A phenylalanine projected from one helix of the target, a DUF2383 domain-containing protein from Eubacteriales, beside a patch of leucines and a proline bordered by arginines and lysines. The binder facing it was an antibody Fv, with a heavy chain (HC) and a light chain (LC), each numbered sequentially.

Target: MKDNKTDSIRLLRETNAGIQMGVSSLEDIIGSIQNQELRDLMSRAKTEHEKLGNEAHRLLHFYGSDTKEPHPVAKVMSSVKTNVMLAADPNDSTAAGLITDGCNMGIKNLNKYLNEYGNASPLVSALTRRVIRSEEKLCEDVRAYL

Starting binder: VH: DVQLQESGPSLVKPSQTLSLTCSVTGDSSLVDLLSWIRKFPGNRLEYMGYVDSSGRKYYNPSLKSRISITRDTSKNQYYLDLNSVTTEDTATYYCANDDYDYWGQGTLVTVSA VL: DIVLTQSPATLSVTPGNSVSLSCRASQSISFLLHWYQQKSHESPRLLIKFADDLESGIPSRFSGSGSGTDFTLSINSVETEDFGMYFCQQLADLPYTFGGGTKLEIK

Predicted starting complex, target first:
Amino acid sequence: MKDNKTDSIRLLRETNAGIQMGVSSLEDIIGSIQNQELRDLMSRAKTEHEKLGNEAHRLLHFYGSDTKEPHPVAKVMSSVKTNVMLAADPNDSTAAGLITDGCNMGIKNLNKYLNEYGNASPLVSALTRRVIRSEEKLCEDVRAYL
Amino acid sequence: DVQLQESGPSLVKPSQTLSLTCSVTGDSSLVDLLSWIRKFPGNRLEYMGYVDSSGRKYYNPSLKSRISITRDTSKNQYYLDLNSVTTEDTATYYCANDDYDYWGQGTLVTVSA
Amino acid sequence: DIVLTQSPATLSVTPGNSVSLSCRASQSISFLLHWYQQKSHESPRLLIKFADDLESGIPSRFSGSGSGTDFTLSINSVETEDFGMYFCQQLADLPYTFGGGTKLEIK
């Protein structure tokens, strides 16, 4: 049985949107971090998310040339940005809390999409699971700073 | 970290069914899709098929209806059945995970009269 | 099925020198190609994901390049542990076929 291109594209769009929100959140928070070890950890996480985002973009382009579907424009749900901006004086504990909340929401949503788009190609579902594992590790790594 | 290990008979007679097991130990969350790949004498690799966590399956058309790939989630085991074997099915059989970053050690199966 | 043609079939090299291994696809596979090393009596070891993405734990002397139909695995300053077989695999369309391999051996 061949994979379903529609499920693959839909899963990939949601995965890319999640990655982009993660990158944006890390960008907004990193500048407020005082502890160097935490700043380095968040910078490495941002670099990892950027690499996963590049892979997602390349796959979308690959599927787009076959189906002519546009590159997904992430609809700006400003909830993550709003939480970062509303933390008017973020400290390292507040930053860790915001990252933890974002990671847990990302893990929940991506698992939901894996179930919903269960006919996606193995390549796309594997990318989504790598993003989930990256979010799980980040959530674990920032726990000491809560 | 996860470990994959193939097991089964090393010798099968022509026309019989070749049956192999891939056992998953360690972090089984790293295996949501399990592929079977075989290596023939002469270093030719063939992708045989997969089964995933939802029970979705793919079989290489070159194997037609001879192949069956199944799983037992309670045992973290995956199974390959290849029926009506010939000497041309002599190969080393591997299982590999979704991302192909974890492979079993491989098991040599010889089909001989 | 997508056919991957690897060349050369055998490549002899003196340790310390650099080499390039070729994988050519029968149709465009974009960037969807993995590279593996396999030594005698071992399972394949993933080296490069998606044409150019170095797998974690693989020495930086390994690199990949190419897209579309022409792909290259490069090894800078070959070490004695690098001798063995090298395979490419495409992931653009099922079945996810493999190349015929290049044997890297000591000169």

Every structure and outcome here was computed, so the verdicts reflect predicted interfaces rather than measured affinities. Each round applied several edits to the parent sequence, the best design up to that point. Binder residues carry an HC or LC label, and unlabelled residues are the target's.

Round 1 combined HC p.Asp32Arg, LC p.Phe31Ile and LC p.Asp93Arg. HC Asp32 had rested against Arg129, LC Phe31 had covered Arg58 and Leu59, and LC Asp93 had formed a salt bridge with Lys2. If these edits were made, the binder was predicted to bind far worse. No reliable pose emerged. Both new arginines would have faced positive charges, making repulsion a plausible cause.

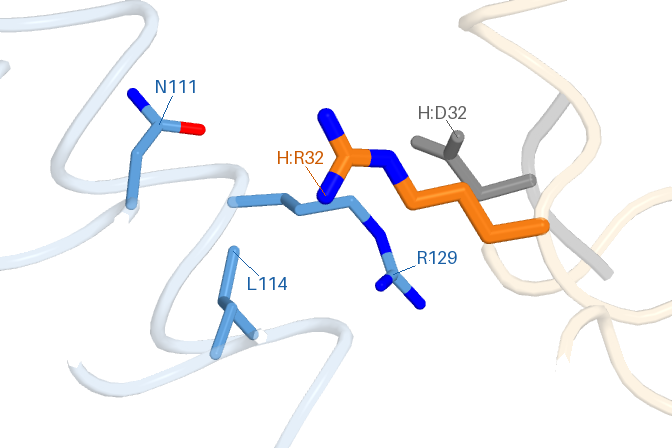
HC p.Asp32Arg near Asn111, Leu114 and Arg129, with the old side chain gray, the new one orange and target residues blue. In every panel, a dashed line is a polar contact in that particular model; the discussion ignores those that don't recur across predictions.

Round 2 made HC p.Leu30Tyr, p.Asp32Thr and p.Leu33Tyr, whose old residues had touched Arg133, Arg129 and Pro122, respectively. Provided these edits were present, the predicted hold loosened greatly. The complex could not be placed with confidence. A bulky tyrosine might have crowded Pro122, but the three edits could not be judged separately.

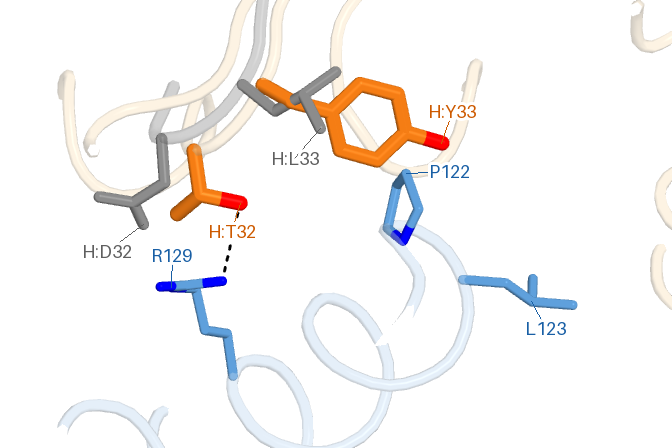
HC p.Asp32Thr and p.Leu33Tyr with Pro122, Leu123 and Arg129.

Round 3 introduced HC p.Asp98Glu, LC p.Leu32Ala and LC p.Asp93Asn. HC Asp98 had grazed Ala126 and Arg129, LC Leu32 had nestled against Phe62 and Leu123, and LC Asp93 had paired with Lys2. Carrying these edits, the binder was expected to bind far less readily. Its position became uncertain. Alanine probably left a hydrophobic gap, and neutral asparagine could not make a salt bridge.

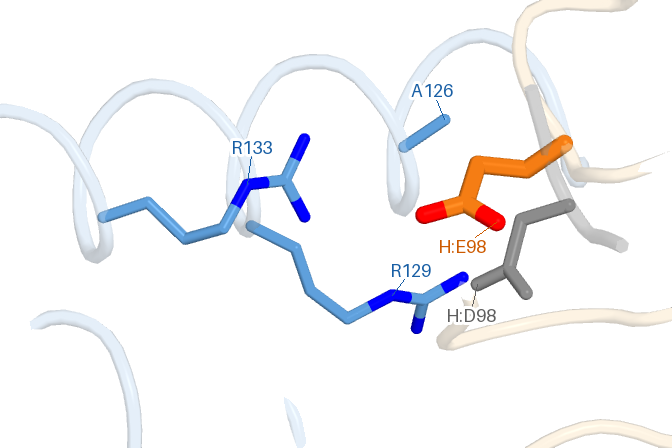
HC p.Asp98Glu beside Ala126, Arg129 and Arg133.

Round 4 tried HC p.Tyr50Phe, HC p.Asp98Asn and LC p.Leu91Glu. HC Tyr50 had leaned on Pro122, HC Asp98 had brushed Ala126 and Arg129, and LC Leu91 had met Leu123. If these edits were made, predicted binding was about equally good, so the parent sequence stayed. HC Phe50 and LC Glu91 kept the old contacts, HC Asn98 skimmed only Ala126, and HC Ser53 gained a hydrogen bond to Arg129. The tyrosine hydroxyl seemed dispensable, and glutamate's methylene groups may have stood in for leucine.

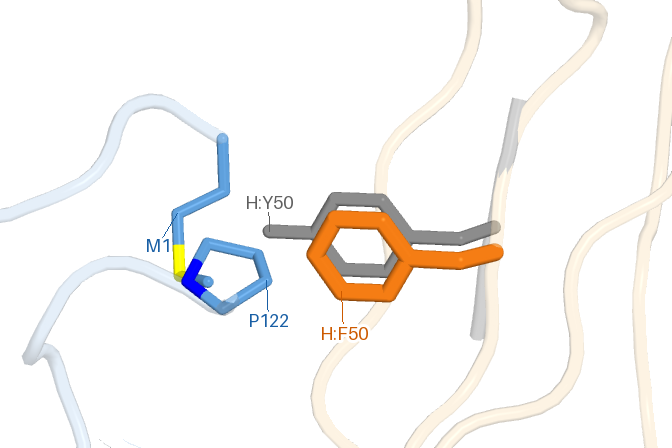
HC p.Tyr50Phe with Met1 and Pro122.

Round 5 made LC p.Phe31Lys, p.Phe50Leu and p.Leu91Tyr. LC Phe31 had lain across Arg58 and Leu59, LC Phe50 against Glu55 and Leu123, and LC Leu91 against Leu123. With these edits present, the modelled hold weakened sharply. There was no dependable pose. Removing both phenylalanine rings probably cost close packing, while the lysine would have approached the like charge of Arg58.

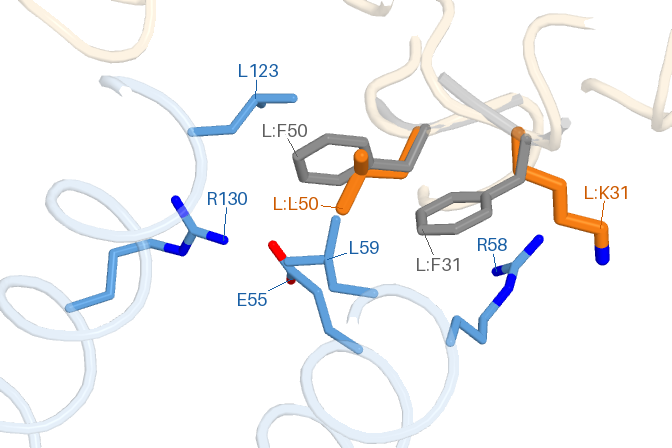
LC p.Phe50Leu and p.Phe31Lys, laid onto the parent's pose, with Glu55, Arg58, Leu59 and Leu123.

Round 6 brought together HC p.Leu30Gln, HC p.Tyr50Phe and LC p.Tyr96Arg. HC Leu30 had contacted Arg133, HC Tyr50 had sat on Pro122, and LC Tyr96 had just reached that proline. So edited, the binder was predicted to bind much less readily. No trustworthy arrangement was found. Since round 4 had tolerated HC Phe50, suspicion fell on the other two edits, which put polar or charged groups in place of largely nonpolar ones.

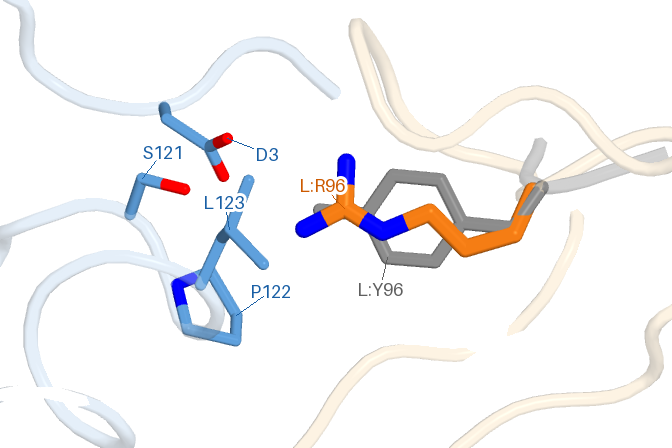
LC p.Tyr96Arg near Asp3, Ser121, Pro122 and Leu123.

Round 7 applied LC p.Asp53Glu, p.Ala92Val and p.Asp93Ser. LC Asp53 had sat near the like-charged Glu55, LC Ala92 had grazed Phe62, and LC Asp93 had bridged to Lys2. If these edits were made, computed binding was far worse. The binder lacked a credible placement. Serine gave up the charge pair and valine may have crowded Phe62, though no contacts were available to confirm either explanation.

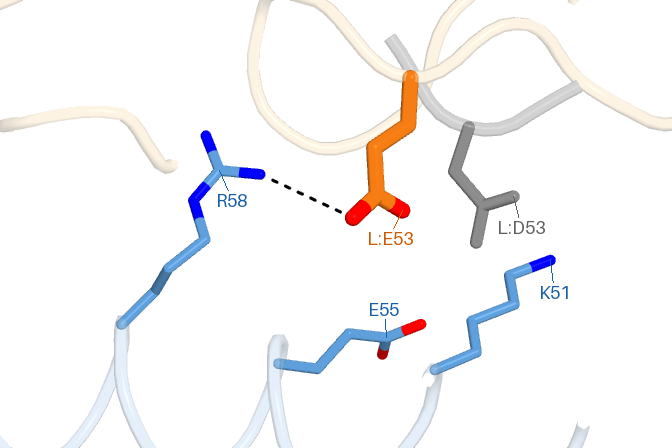
LC p.Asp53Glu with Lys51, Glu55 and Arg58.

Round 8 joined HC p.Leu30Tyr, HC p.Asp32Lys and LC p.Phe50Ile. The old residues had met, in order, Arg133, Arg129, and the pair Glu55 and Leu123. Provided these edits were present, the expected hold slackened greatly. The pose was unresolved. As in round 1, a positive side chain would have confronted Arg129, and isoleucine probably could not reproduce the flat face of LC Phe50.

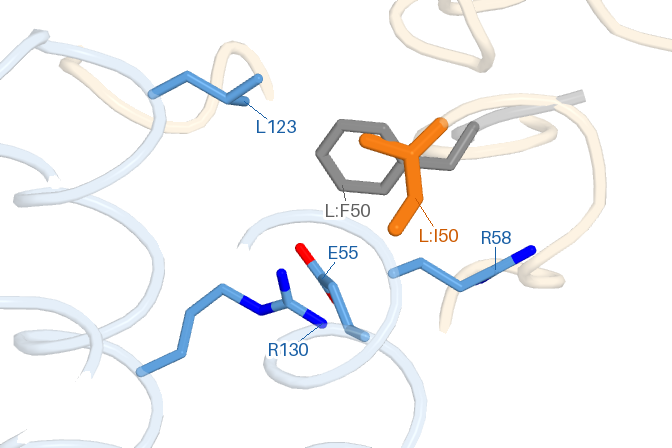
LC p.Phe50Ile among Glu55, Arg58, Leu123 and Arg130.

Round 9 made HC p.Asp32Asn, p.Ser53Thr, p.Ser54Asn and p.Lys57Thr. HC Asp32 had rested on Arg129, neither serine had a steady contact, and HC Lys57 had brushed Met1. Bearing these edits, the binder was predicted to bind more readily, and it became the parent sequence. HC Asn32 stayed against Arg129, while HC Thr53, Asn54 and Thr57 lightly touched Arg129, Gly118 and Lys2, respectively. Asparagine preserved aspartate's shape, and shedding a lysine near Lys2 may have eased repulsion. Such faint new contacts did not clearly explain the gain.

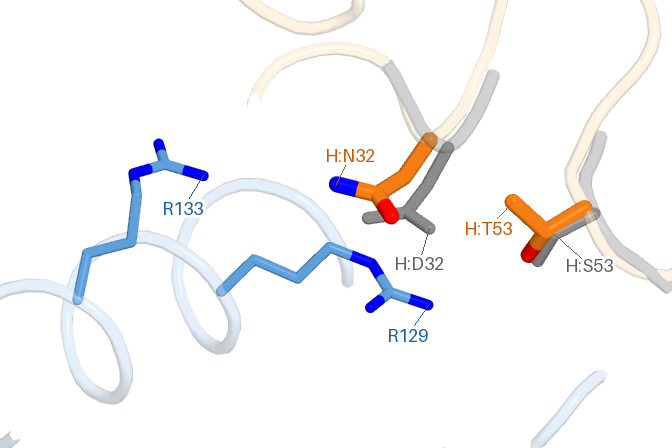
HC p.Asp32Asn and p.Ser53Thr with Arg129 and Arg133.

Round 10 combined HC p.Asn54Thr, HC p.Asp98Glu, LC p.Phe31Tyr and LC p.Phe50Arg. HC Asn54 had skimmed Gly118, and HC Asp98 had skimmed Ala126 and Arg129. LC Phe31 had covered Arg58 and Leu59, and LC Phe50 had covered Glu55 and Leu123. If these edits were made, the binder was expected to bind far worse. No convincing complex formed in the prediction. Arginine might have paired with Glu55, but it seemed a poor replacement for a ring against Leu123.

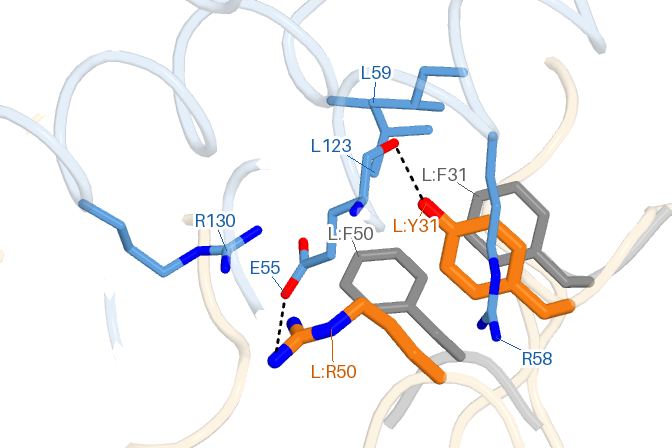
LC p.Phe31Tyr and p.Phe50Arg with Glu55, Arg58, Leu59 and Leu123.

Round 11 tested HC p.Ser29Leu, HC p.Tyr50Phe and LC p.Leu32Arg. HC Ser29 had just reached Arg133, HC Tyr50 had touched Pro122, and LC Leu32 had fitted against Phe62 and Leu123. With these edits in place, the predicted hold loosened drastically. The binder's placement was unreliable. Burying a charge in that hydrophobic patch was a likely cost, and alanine there had also accompanied a steep decline.

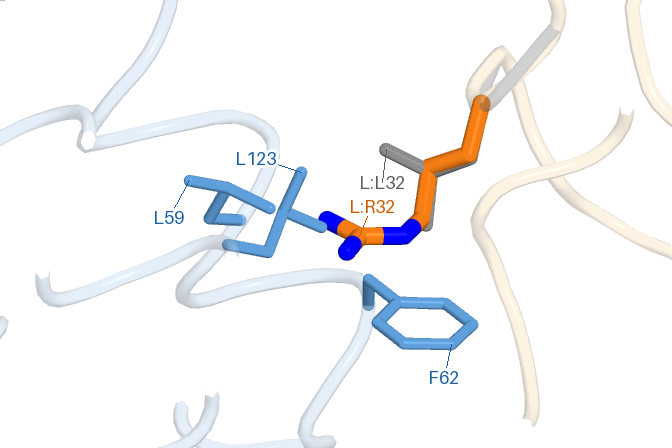
LC p.Leu32Arg, laid onto the parent's pose, with Leu59, Phe62 and Leu123.

Round 12 made HC p.Arg56Tyr, HC p.Asp99Met, LC p.Phe31His and LC p.Leu94Gln. HC Arg56 had hydrogen-bonded to the backbone of Lys2, Asn119 and Ala120, and HC Asp99 had formed salt bridges with Arg130 and Arg133. LC Phe31 had met Arg58 and Leu59, and LC Leu94 had grazed Lys2. Thus altered, the binder was modelled as binding far less readily. No pose could be trusted. Tyrosine could hardly replace arginine's several hydrogen-bond donors, and methionine had no charge, so two polar anchors were probably lost together.

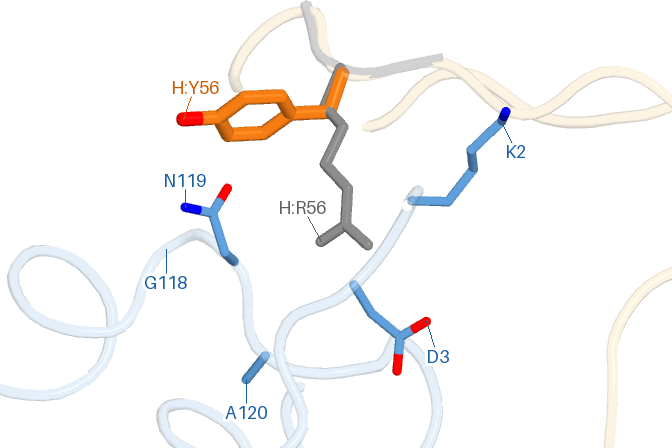
HC p.Arg56Tyr, laid onto the parent's pose, with Lys2, Asp3, Asn119 and Ala120.

Round 13 introduced HC p.Leu30Asn with LC p.Phe31Asp, p.Ala92Met and p.Tyr96Arg. HC Leu30 had leaned on Arg133, LC Phe31 on Arg58 and Leu59, and LC Ala92 on Phe62, while LC Tyr96 had brushed Pro122. If these edits were made, predicted binding was much worse. The complex had no well-defined pose. Aspartate could complement Arg58 but would cover little of Leu59, and methionine may have been too large beside Phe62.

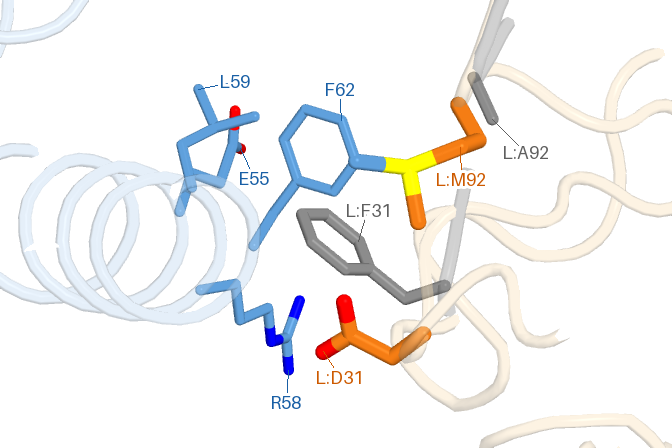
LC p.Phe31Asp and p.Ala92Met with Glu55, Arg58, Leu59 and Phe62.

Round 14 applied HC p.Leu30Tyr, p.Val31Ala and p.Asp98Glu. HC Leu30 had rested against Arg133, HC Val31 had no steady partner, and HC Asp98 had grazed Ala126 and Arg129. Provided these edits were present, the predicted hold tightened, and this design became the parent sequence. HC Tyr30 lay against Arg133, HC Ala31 made no steady contact, and HC Glu98 settled onto Ala126. An aromatic ring suits arginine's flat, charged tip, and glutamate reaches farther than aspartate, so either may have helped. Both had appeared in earlier losing rounds, where their companion edits or the older parent sequence may have been responsible.

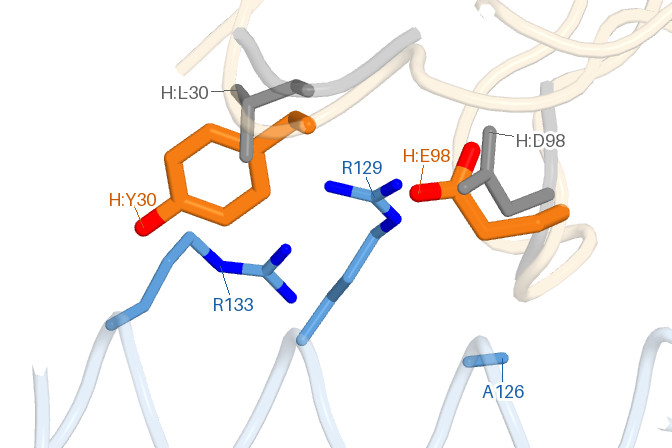
HC p.Asp98Glu and p.Leu30Tyr with Ala126, Arg129 and Arg133.

Round 15 made HC p.Asp99Ser, LC p.Asp52Ser and LC p.Asp93Ser. These aspartates had formed salt bridges with, in order, Arg130 and Arg133, Arg58, and Lys2. Carrying the serines, the binder was expected to bind less readily. HC Ser99 only brushed Ala126 and Arg130, LC Ser52 skimmed Arg58, and LC Ser93 had no steady contact. LC Asp53 switched its salt bridge from Lys51 to Arg58, and LC Lys49 traded an unfavorable neighbor, Lys51, for another, Arg130. The charge pairs thus appeared to help collectively, although a pose survived without them.

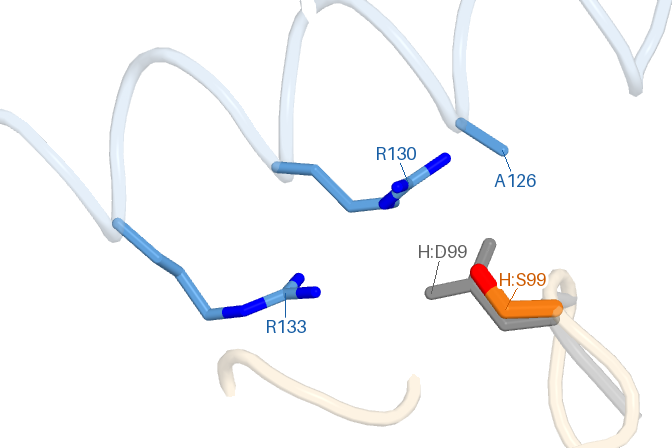
HC p.Asp99Ser with Ala126, Arg130 and Arg133.

Round 16 combined HC p.Ser29Ile, HC p.Tyr30Thr and LC p.Leu91Ser. HC Ser29 and Tyr30 had both touched Arg133, the serine also hydrogen-bonding through its backbone, and LC Leu91 had met Leu123. If these edits were made, computed binding was far worse. No secure pose remained. Threonine and serine were probably too short to maintain the packing on Arg133 and Leu123.

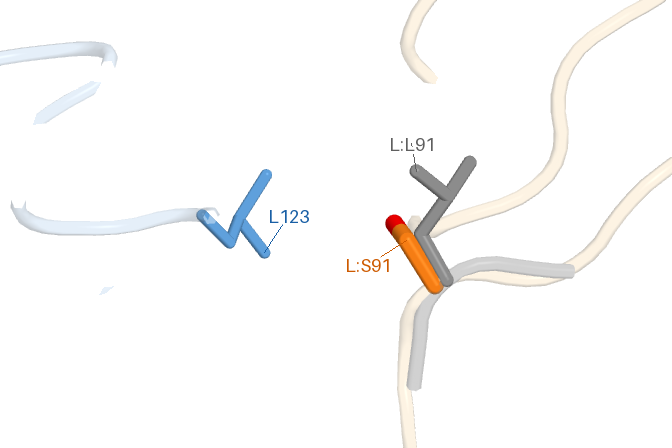
LC p.Leu91Ser beside Leu123.

Round 17 tried HC p.Ser29Asp, HC p.Thr53Glu and LC p.Asp53Gly. HC Ser29 had held Arg133, HC Thr53 had grazed Arg129, and LC Asp53 had paired with Lys51. With these edits present, the predicted hold stayed about the same, and the parent sequence was kept. HC Asp29 retained the backbone hydrogen bond but sat near the like-charged Glu136. HC Glu53 gained a salt bridge to Arg129, LC Gly53 lost steady contact, and LC Lys49 again lay near Arg130 instead of Lys51. Gains and losses may have cancelled.

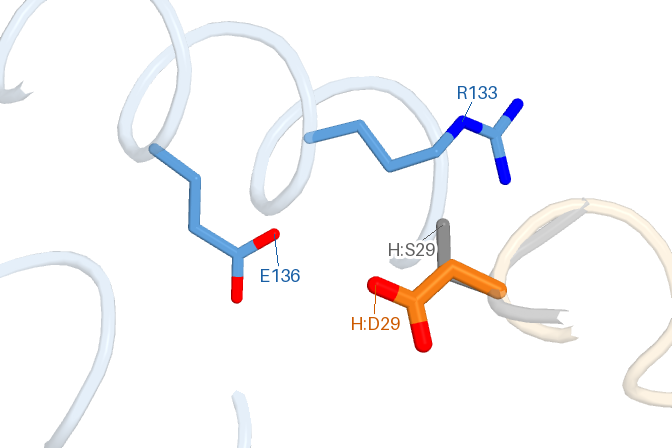
HC p.Ser29Asp with Arg133 and Glu136.

The best design overall came from round 14 and carried HC p.Leu30Tyr, p.Val31Ala, p.Asp32Asn, p.Ser53Thr, p.Ser54Asn, p.Lys57Thr and p.Asp98Glu, with the LC unchanged. It was predicted to bind far better than the starting binder, through a confidently modelled interface.

Final binder: VH: DVQLQESGPSLVKPSQTLSLTCSVTGDSSYANLLSWIRKFPGNRLEYMGYVDTNGRTYYNPSLKSRISITRDTSKNQYYLDLNSVTTEDTATYYCANEDYDYWGQGTLVTVSA VL: DIVLTQSPATLSVTPGNSVSLSCRASQSISFLLHWYQQKSHESPRLLIKFADDLESGIPSRFSGSGSGTDFTLSINSVETEDFGMYFCQQLADLPYTFGGGTKLEIK

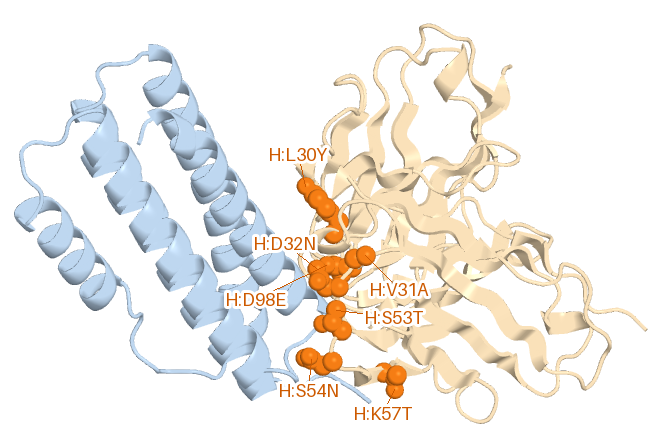
The whole final complex, with the target pale blue, the binder pale orange and side chains that differ from the start as orange spheres.

No edit was tested alone, so the lessons rested on patterns across rounds. The predictions favored hydrophobic cover for Leu59, Phe62, Pro122 and Leu123: phenylalanines at LC 31 and 50, leucines at LC 32 and HC 33, an aromatic ring at HC 50, and a medium-length side chain at LC 91. Around that patch they favored aspartates at HC 99, LC 52 and LC 93, facing Arg130 and Arg133, Arg58, and Lys2, with HC Arg56 kept beside Asn119. The best design also offered HC Tyr30 to Arg133, HC Asn32 to Arg129 and HC Glu98 to Ala126. The changes to avoid, as predicted, were positive charges facing Arg129 or Lys2, replacement of LC Phe31, Leu32 or Phe50, and wholesale removal of the acidic side chains that met the target's basic rim.